Target, the molybdopterin synthase sulfur carrier subunit from an Acidobacteriota bacterium: MVTVRLFASLREAAGQADIELAWDSVASSRELFEELTRRFPALERFRPVTLVAVNEVCGNWQTPVSPGDRVAFFPPVSGGRV

Starting design, an 89-residue minibinder: SKEAELKRLLEKLEKVVKRVLGKSPDEEFKEYAMGAVRTLRKSKDKELIKRFVKQLYDQFNYIKDEFDEDDEDLKELMKIFKKLFKILD

In silico complex, binder last:
């Protein structure tokens, strides 16, 4: 189980702030975001401008995500893509 | 050391961000900014920290016109960002 926090425009695009995924193996943050996009297609357009944190530590798209991890996605709130 | 100075600047960033946000009615932005500064404080990878700092700076720079141009907390915040960019260069 991985918990995901979406901020700002990602939250609006998914219609919810917190998502739990049945994630039973190690994967990249990119793979996790791709799975979210399959469930919430509106997230796709934000991928190039979104930053990721895993367990409150700055990460990137290669950062591994394991069961029990907390992942947060930080898009620009304003100005960056409007 | 550079690591010690970076840690001190990020601690100061969080404190000043809290003061600036205390003047903002935008709860969504407050949540975003507080989440970002907490993440920065726990991080050690300079390149990743730099990316988060830049994004956070861009957000504050975008909304700065919503503040009095003489706001002392906002002025301090912008000086902290400038120091962070220099040390993260």

The site lay across the target's strands, taking in Phe7, Leu51, Ala53, Cys58 and Phe74. Around these were Arg5, Arg11, Glu56 and a loop running from Pro75 to Ser78. The binder met this surface mainly with helices 2 and 3.

Every structure and verdict here came from computer prediction, with nothing measured at the bench. Each mutant was built from and compared with the reference, meaning the best design up to that point. All edits were in the binder.

The first mutant, L48F in helix 3, made the modelled interface deteriorate sharply. Leu48 had rested on the target's Cys58 and Gly59, whereas the mutant had no reliable docking arrangement. A rigid ring may have been too bulky for such a close approach.

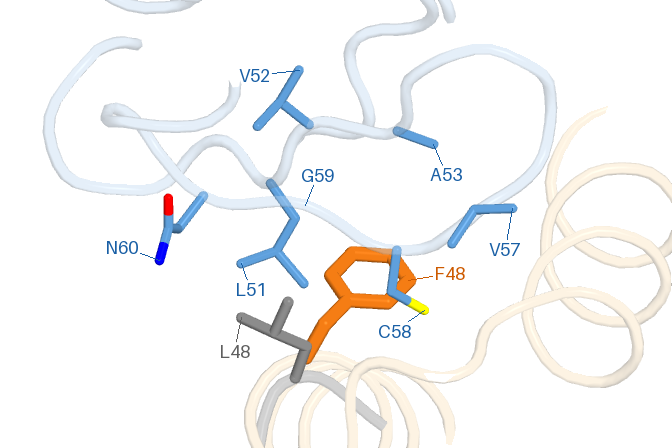
L48F overlaid on the earlier pose near target Cys58 and Gly59, with the old side chain gray, the new one orange and target residues blue. Only one of the repeated predictions is pictured each time, with dashes for its possible hydrogen bonds; only those that persist from model to model count as bonds in the text.

With L40M in helix 2 and F52Y in helix 3, the modelled interface deteriorated badly, leaving no trustworthy pose. Leu40 had only grazed the target's Cys58, but Phe52 had sat among Leu51, Val52, Cys58 and Phe74. Burying a hydroxyl there could be costly, though neither edit was tested alone.

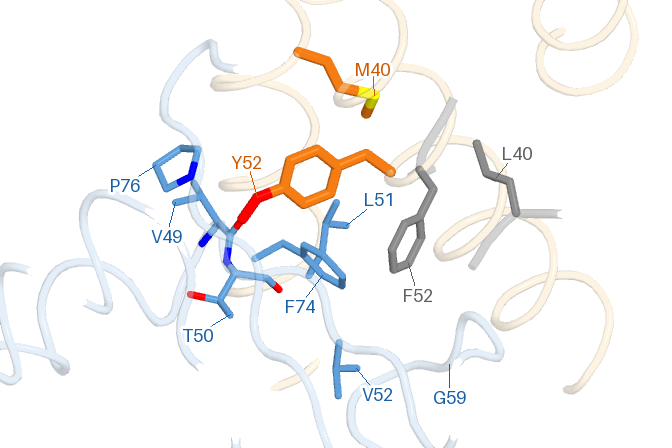
F52Y and L40M, with target Leu51, Val52 and Phe74.

E31K, in helix 2, also brought a large deterioration. Glu31 had formed salt bridges with the target's Arg5 and Arg11 while lying against Phe7. Lysine presumably turned that attraction into repulsion, and the binder could no longer be placed with confidence.

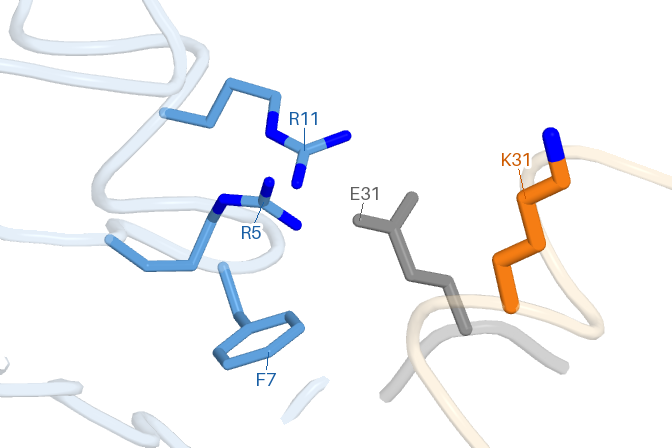
E31K overlaid on the earlier pose, with target Arg5, Phe7 and Arg11.

Pairing E28R with A36I, both in helix 2, made the modelled interface deteriorate severely. Glu28 had touched the target's Ala8, and Ala36 its Phe74. Positive charge near the target's arginines or an awkward branched side chain might have been responsible, but there was no dependable pose to inspect.

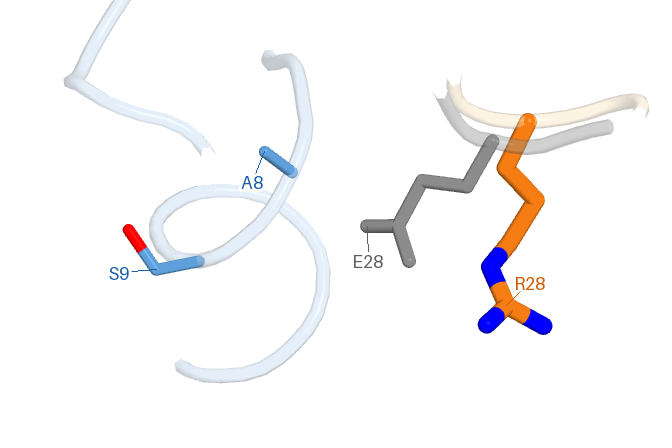
E28R overlaid on the earlier pose, with target Ala8 and Ser9.

T39V, in helix 2, improved the modelled interface and became the reference. Thr39 had packed against the target's Glu56, Val57 and Cys58; valine kept these and added Ala53 and Phe74, while the binder's Tyr62 lost touch with Gly79. Exchanging a hydroxyl for a methyl at nearly constant size probably suited this greasy patch.

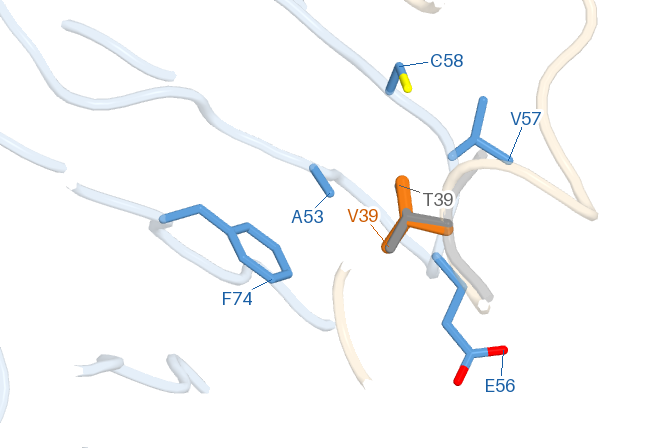
T39V, with target Ala53, Glu56, Val57, Cys58 and Phe74.

K42R in helix 2, with K46F and Q55M in helix 3, left the modelled interface essentially unchanged, so the reference stayed. Arg42 preserved the salt bridge to the target's Glu56, and position 46 made no lasting contact either way. Met55 gave up glutamine's hydrogen bonds to the backbone of target Phe74 and Pro75, packing against Leu51 and Phe74. Gains and losses may have cancelled.

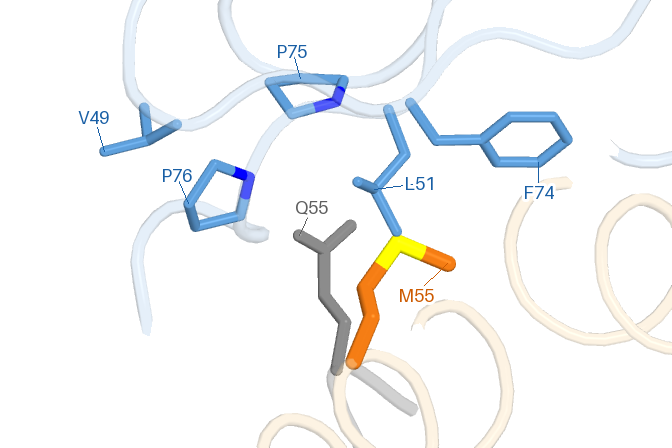
Q55M, with target Leu51, Phe74, Pro75 and Pro76.

The modelled interface deteriorated when E31M and Y32F in helix 2 were combined with Q55H in helix 3. Met31 lost the salt bridge to the target's Arg11 and scarcely reached Phe7. Phe32 packed as tyrosine had, but lacked the hydroxyl that bonded to the backbone of target Pro75. Since His55 retained glutamine's hydrogen bonds, the polar losses in helix 2 seemed the likelier cause.

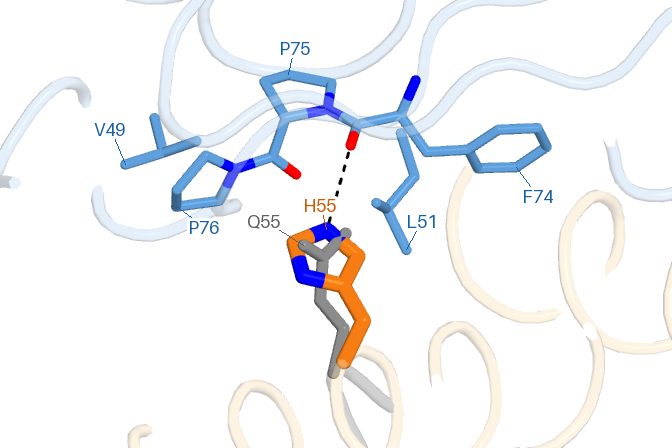
Q55H, with target Leu51, Phe74, Pro75 and Pro76.

G35A and A36M in helix 2, together with Q55M in helix 3, improved the modelled interface, and all three were carried forward. Ala35 settled against the target's Phe7 and Phe74, which glycine had only brushed, and Met36 maintained the contact with Phe74. Met55 traded backbone hydrogen bonds for packing on target Leu51, Pro75 and Pro76. Fuller nonpolar coverage was a plausible explanation, perhaps helped by alanine's preference for helices, but no single edit could be credited.

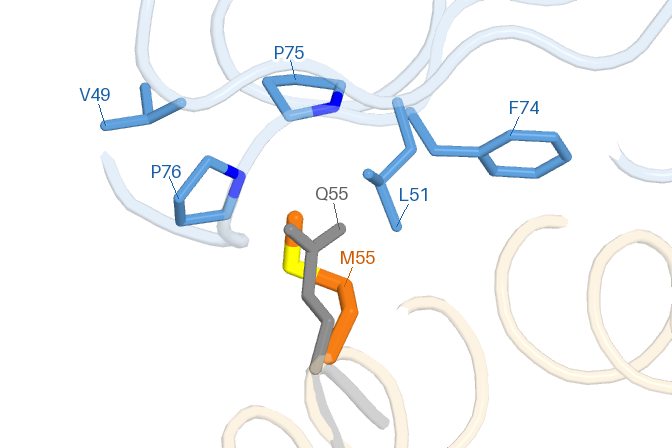
Q55M, with target Val49, Leu51, Phe74, Pro75 and Pro76.

The next mutant, P25K in the loop before helix 2 plus Q59A in helix 3, improved the modelled interface and took over as the reference. Neither residue at position 25 engaged the target steadily. Gln59 had touched the target's Pro76 and Val77 and hydrogen-bonded to the Val77 backbone; alanine kept only the packing on Val77. The binder's Arg51 regained contact with target Leu51, but overall the contacts did not explain the gain.

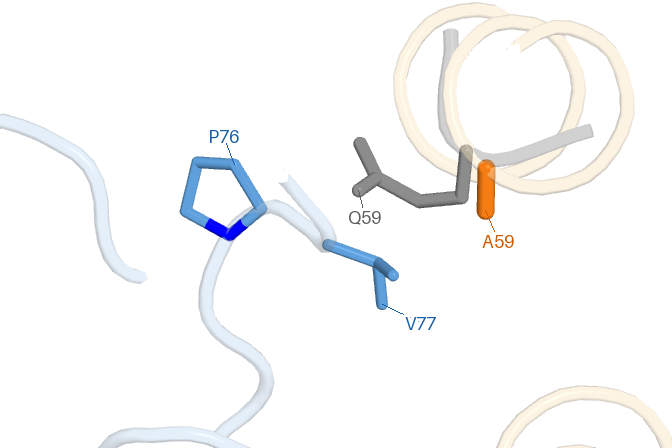
Q59A, with target Pro76 and Val77.

Y62T, in helix 3, made no real difference and was not kept. Tyrosine had lain against the target's Val77 and Ser78, while threonine reached only Ser78. A large ring was apparently dispensable at this edge of the site.

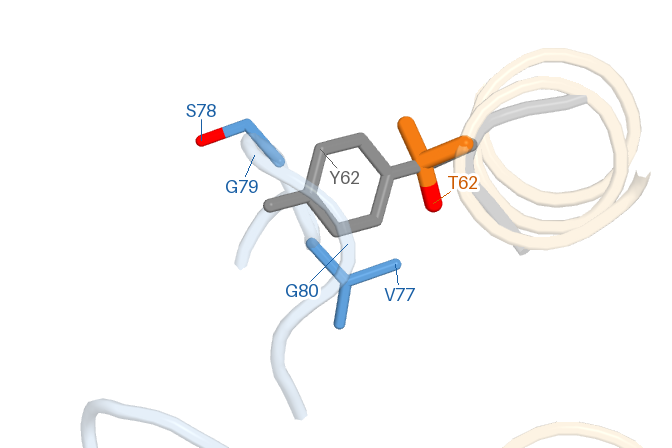
Y62T, with target Val77, Ser78 and Gly79.

L48I and F52E, both in helix 3, caused a steep deterioration of the modelled interface. Ile48 held on to the target's Cys58 but lost Gly59. Phe52 had covered target Leu51, Ala53, Cys58 and Phe74, whereas glutamate barely met Leu51 and Cys58. The binder's Ser43 also lost its hydrogen bond to the Cys58 backbone. A charge in place of the central ring was the likeliest problem, although Ile48 may have contributed.

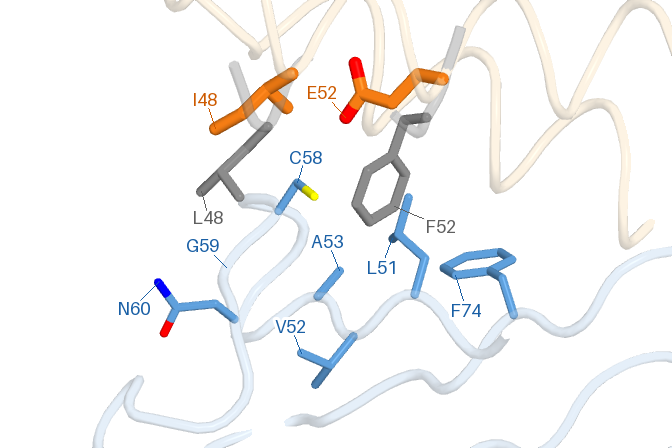
F52E and L48I, with target Leu51, Ala53, Cys58, Gly59 and Phe74.

With F29E in helix 2 and I49F in helix 3, the modelled interface deteriorated. Position 29 had no persistent target contact before or after, and position 49 only skimmed the target's Cys58 in both forms. The binder's Val39 lost target Val57 while Arg38 gained packing on Glu56. These small shifts gave no clear explanation; the binder's own packing may have been disturbed.

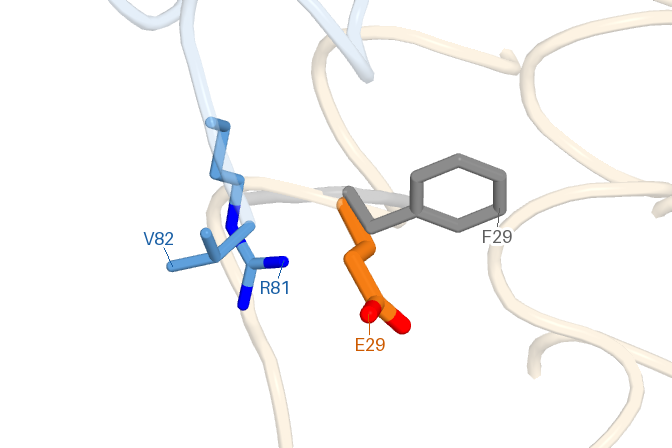
F29E, with target Arg81 and Val82.

L48M with A59M, both in helix 3, also made the modelled interface deteriorate. Met48 kept the target's Cys58 and Gly59 and extended to Asn60, while Met59 touched Val77 just as alanine had. No contact was lost, so the cause was unclear, though the longer side chains may have fitted less comfortably.

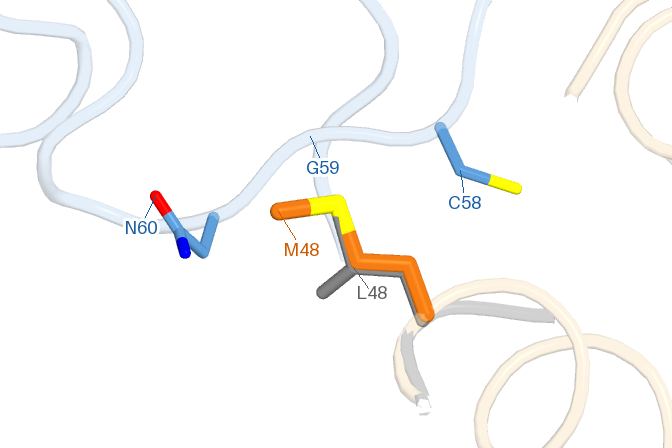
L48M, with target Cys58, Gly59 and Asn60.

The modelled interface held steady under R51N, in helix 3, and the reference was retained. Asparagine packed against the target's Leu51 as arginine had, and the binder's Leu48 picked up Asn60. Neither length nor positive charge seemed necessary here.

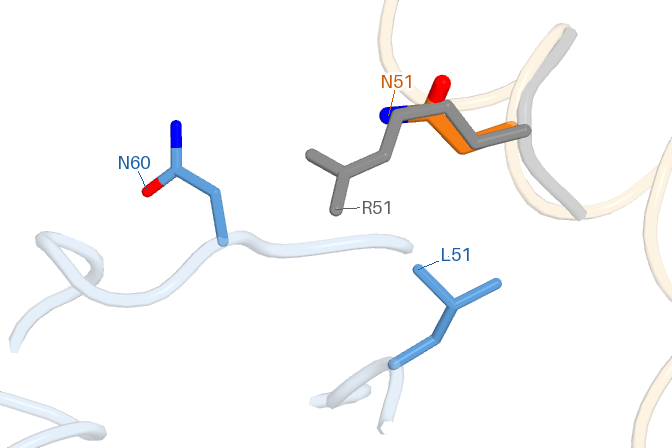
R51N, with target Leu51 and Asn60.

V39Y, in helix 2, came out level with the reference and was not adopted. Tyrosine kept the target's Ala53, Glu56 and Phe74 but lost Val57 and Cys58. The binder's Arg38 also lost its salt bridge to Glu56, and Lys42 its packing there. The ring may have supplied enough nonpolar surface to compensate, so small size did not appear essential.

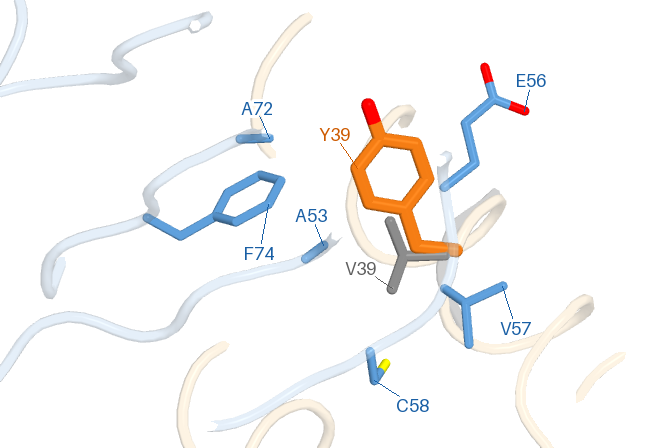
V39Y, with target Ala53, Glu56, Val57, Cys58 and Phe74.

Combining D26E in the loop, F29Y in helix 2 and F52R in helix 3 made the modelled interface deteriorate drastically, and no credible pose emerged. Asp26 and Phe29 had made no regular contact with the target. Suspicion therefore fell on Arg52, which would have brought a charge to the hydrophobic patch around target Leu51 and Phe74.

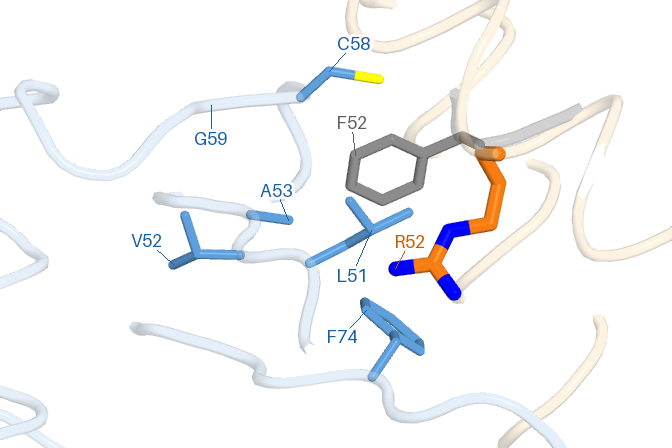
F52R overlaid on the earlier pose, with target Leu51, Ala53, Cys58 and Phe74.

A35S, in helix 2, had little effect on the modelled interface, and alanine stayed. Serine lay against the target's Phe7 and Phe74 in the same way, suggesting that a small side chain could fill this space even with a hydroxyl attached.

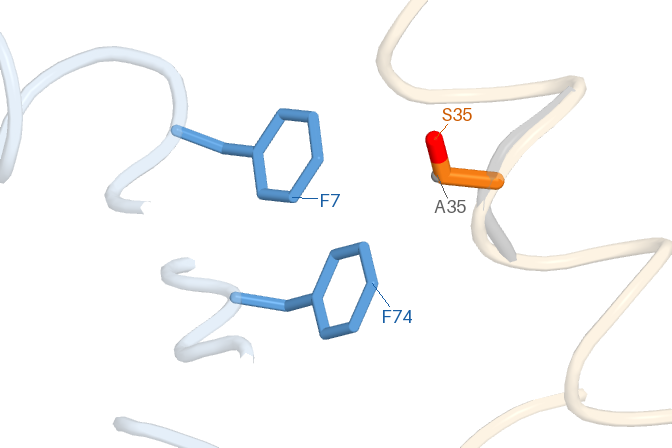
A35S, with target Phe7 and Phe74.

A35G and L40A in helix 2, with M55T in helix 3, led to a deterioration. Gly35 lost the target's Phe7 and hardly touched Phe74, while position 40 remained marginal to Cys58. Thr55 reached only target Leu51, giving up methionine's contacts with Phe74, Pro75 and Pro76. The binder's Arg38 lost its salt bridge to Glu56 too. Thinner packing probably mattered, though the edits' shares could not be separated.

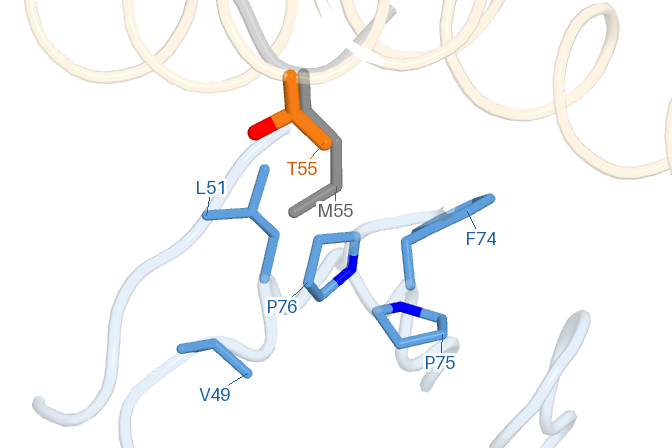
M55T, with target Leu51, Phe74, Pro75 and Pro76.

The modelled interface deteriorated greatly with D26V in the loop and F52S and M55I in helix 3. Asp26 had been away from the contact surface, but Phe52 and Met55 had both covered the target's Leu51 and Phe74. Serine was probably too small and polar to replace the ring, and isoleucine may have lacked methionine's reach. No convincing complex was predicted.

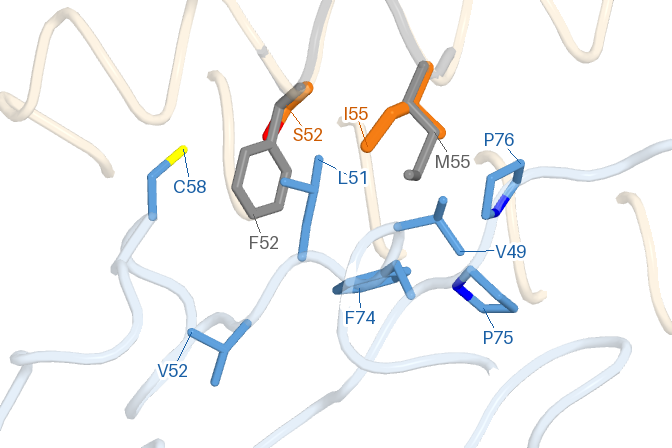
M55I and F52S overlaid on the earlier pose, with target Leu51, Cys58, Phe74 and Pro76.

The best design overall was the reference carrying P25K, G35A, A36M, T39V, Q55M and Q59A. Its modelled interface was confidently predicted and greatly improved over the start.

Final design: SKEAELKRLLEKLEKVVKRVLGKSKDEEFKEYAMAMVRVLRKSKDKELIKRFVKMLYDAFNYIKDEFDEDDEDLKELMKIFKKLFKILD

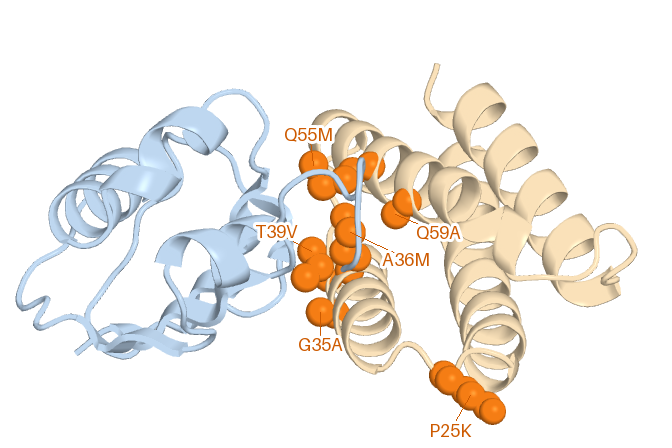
The whole final complex, with the target pale blue, the binder pale orange and side chains that differ from the start as orange spheres.

Taken together, the predictions favored a binder that covered the target's hydrophobic patch around Phe74. That meant Phe52 in the middle, Leu48 against target Cys58 and Gly59, and valine or tyrosine at 39. A small side chain at 35, alanine or serine, fitted against target Phe7 and Phe74. Met36, Met55 and Ala59 belonged to the best design, although each arrived with other edits.

Around that core, the favored design kept Glu31 facing the target's Arg5 and Arg11, Tyr32 bonded to the Pro75 backbone, Ser43 bonded to the Cys58 backbone, and basic side chains at 38 and 42 near Glu56. Binder positions 51 and 62 tolerated smaller polar residues.

The clearest things to avoid in these models were lysine at 31 and phenylalanine at 48. Every mutant that put a polar or charged side chain at 52 also fared far worse, always alongside other edits, and the combination that shortened 35, 40 and 55 was disfavored as well.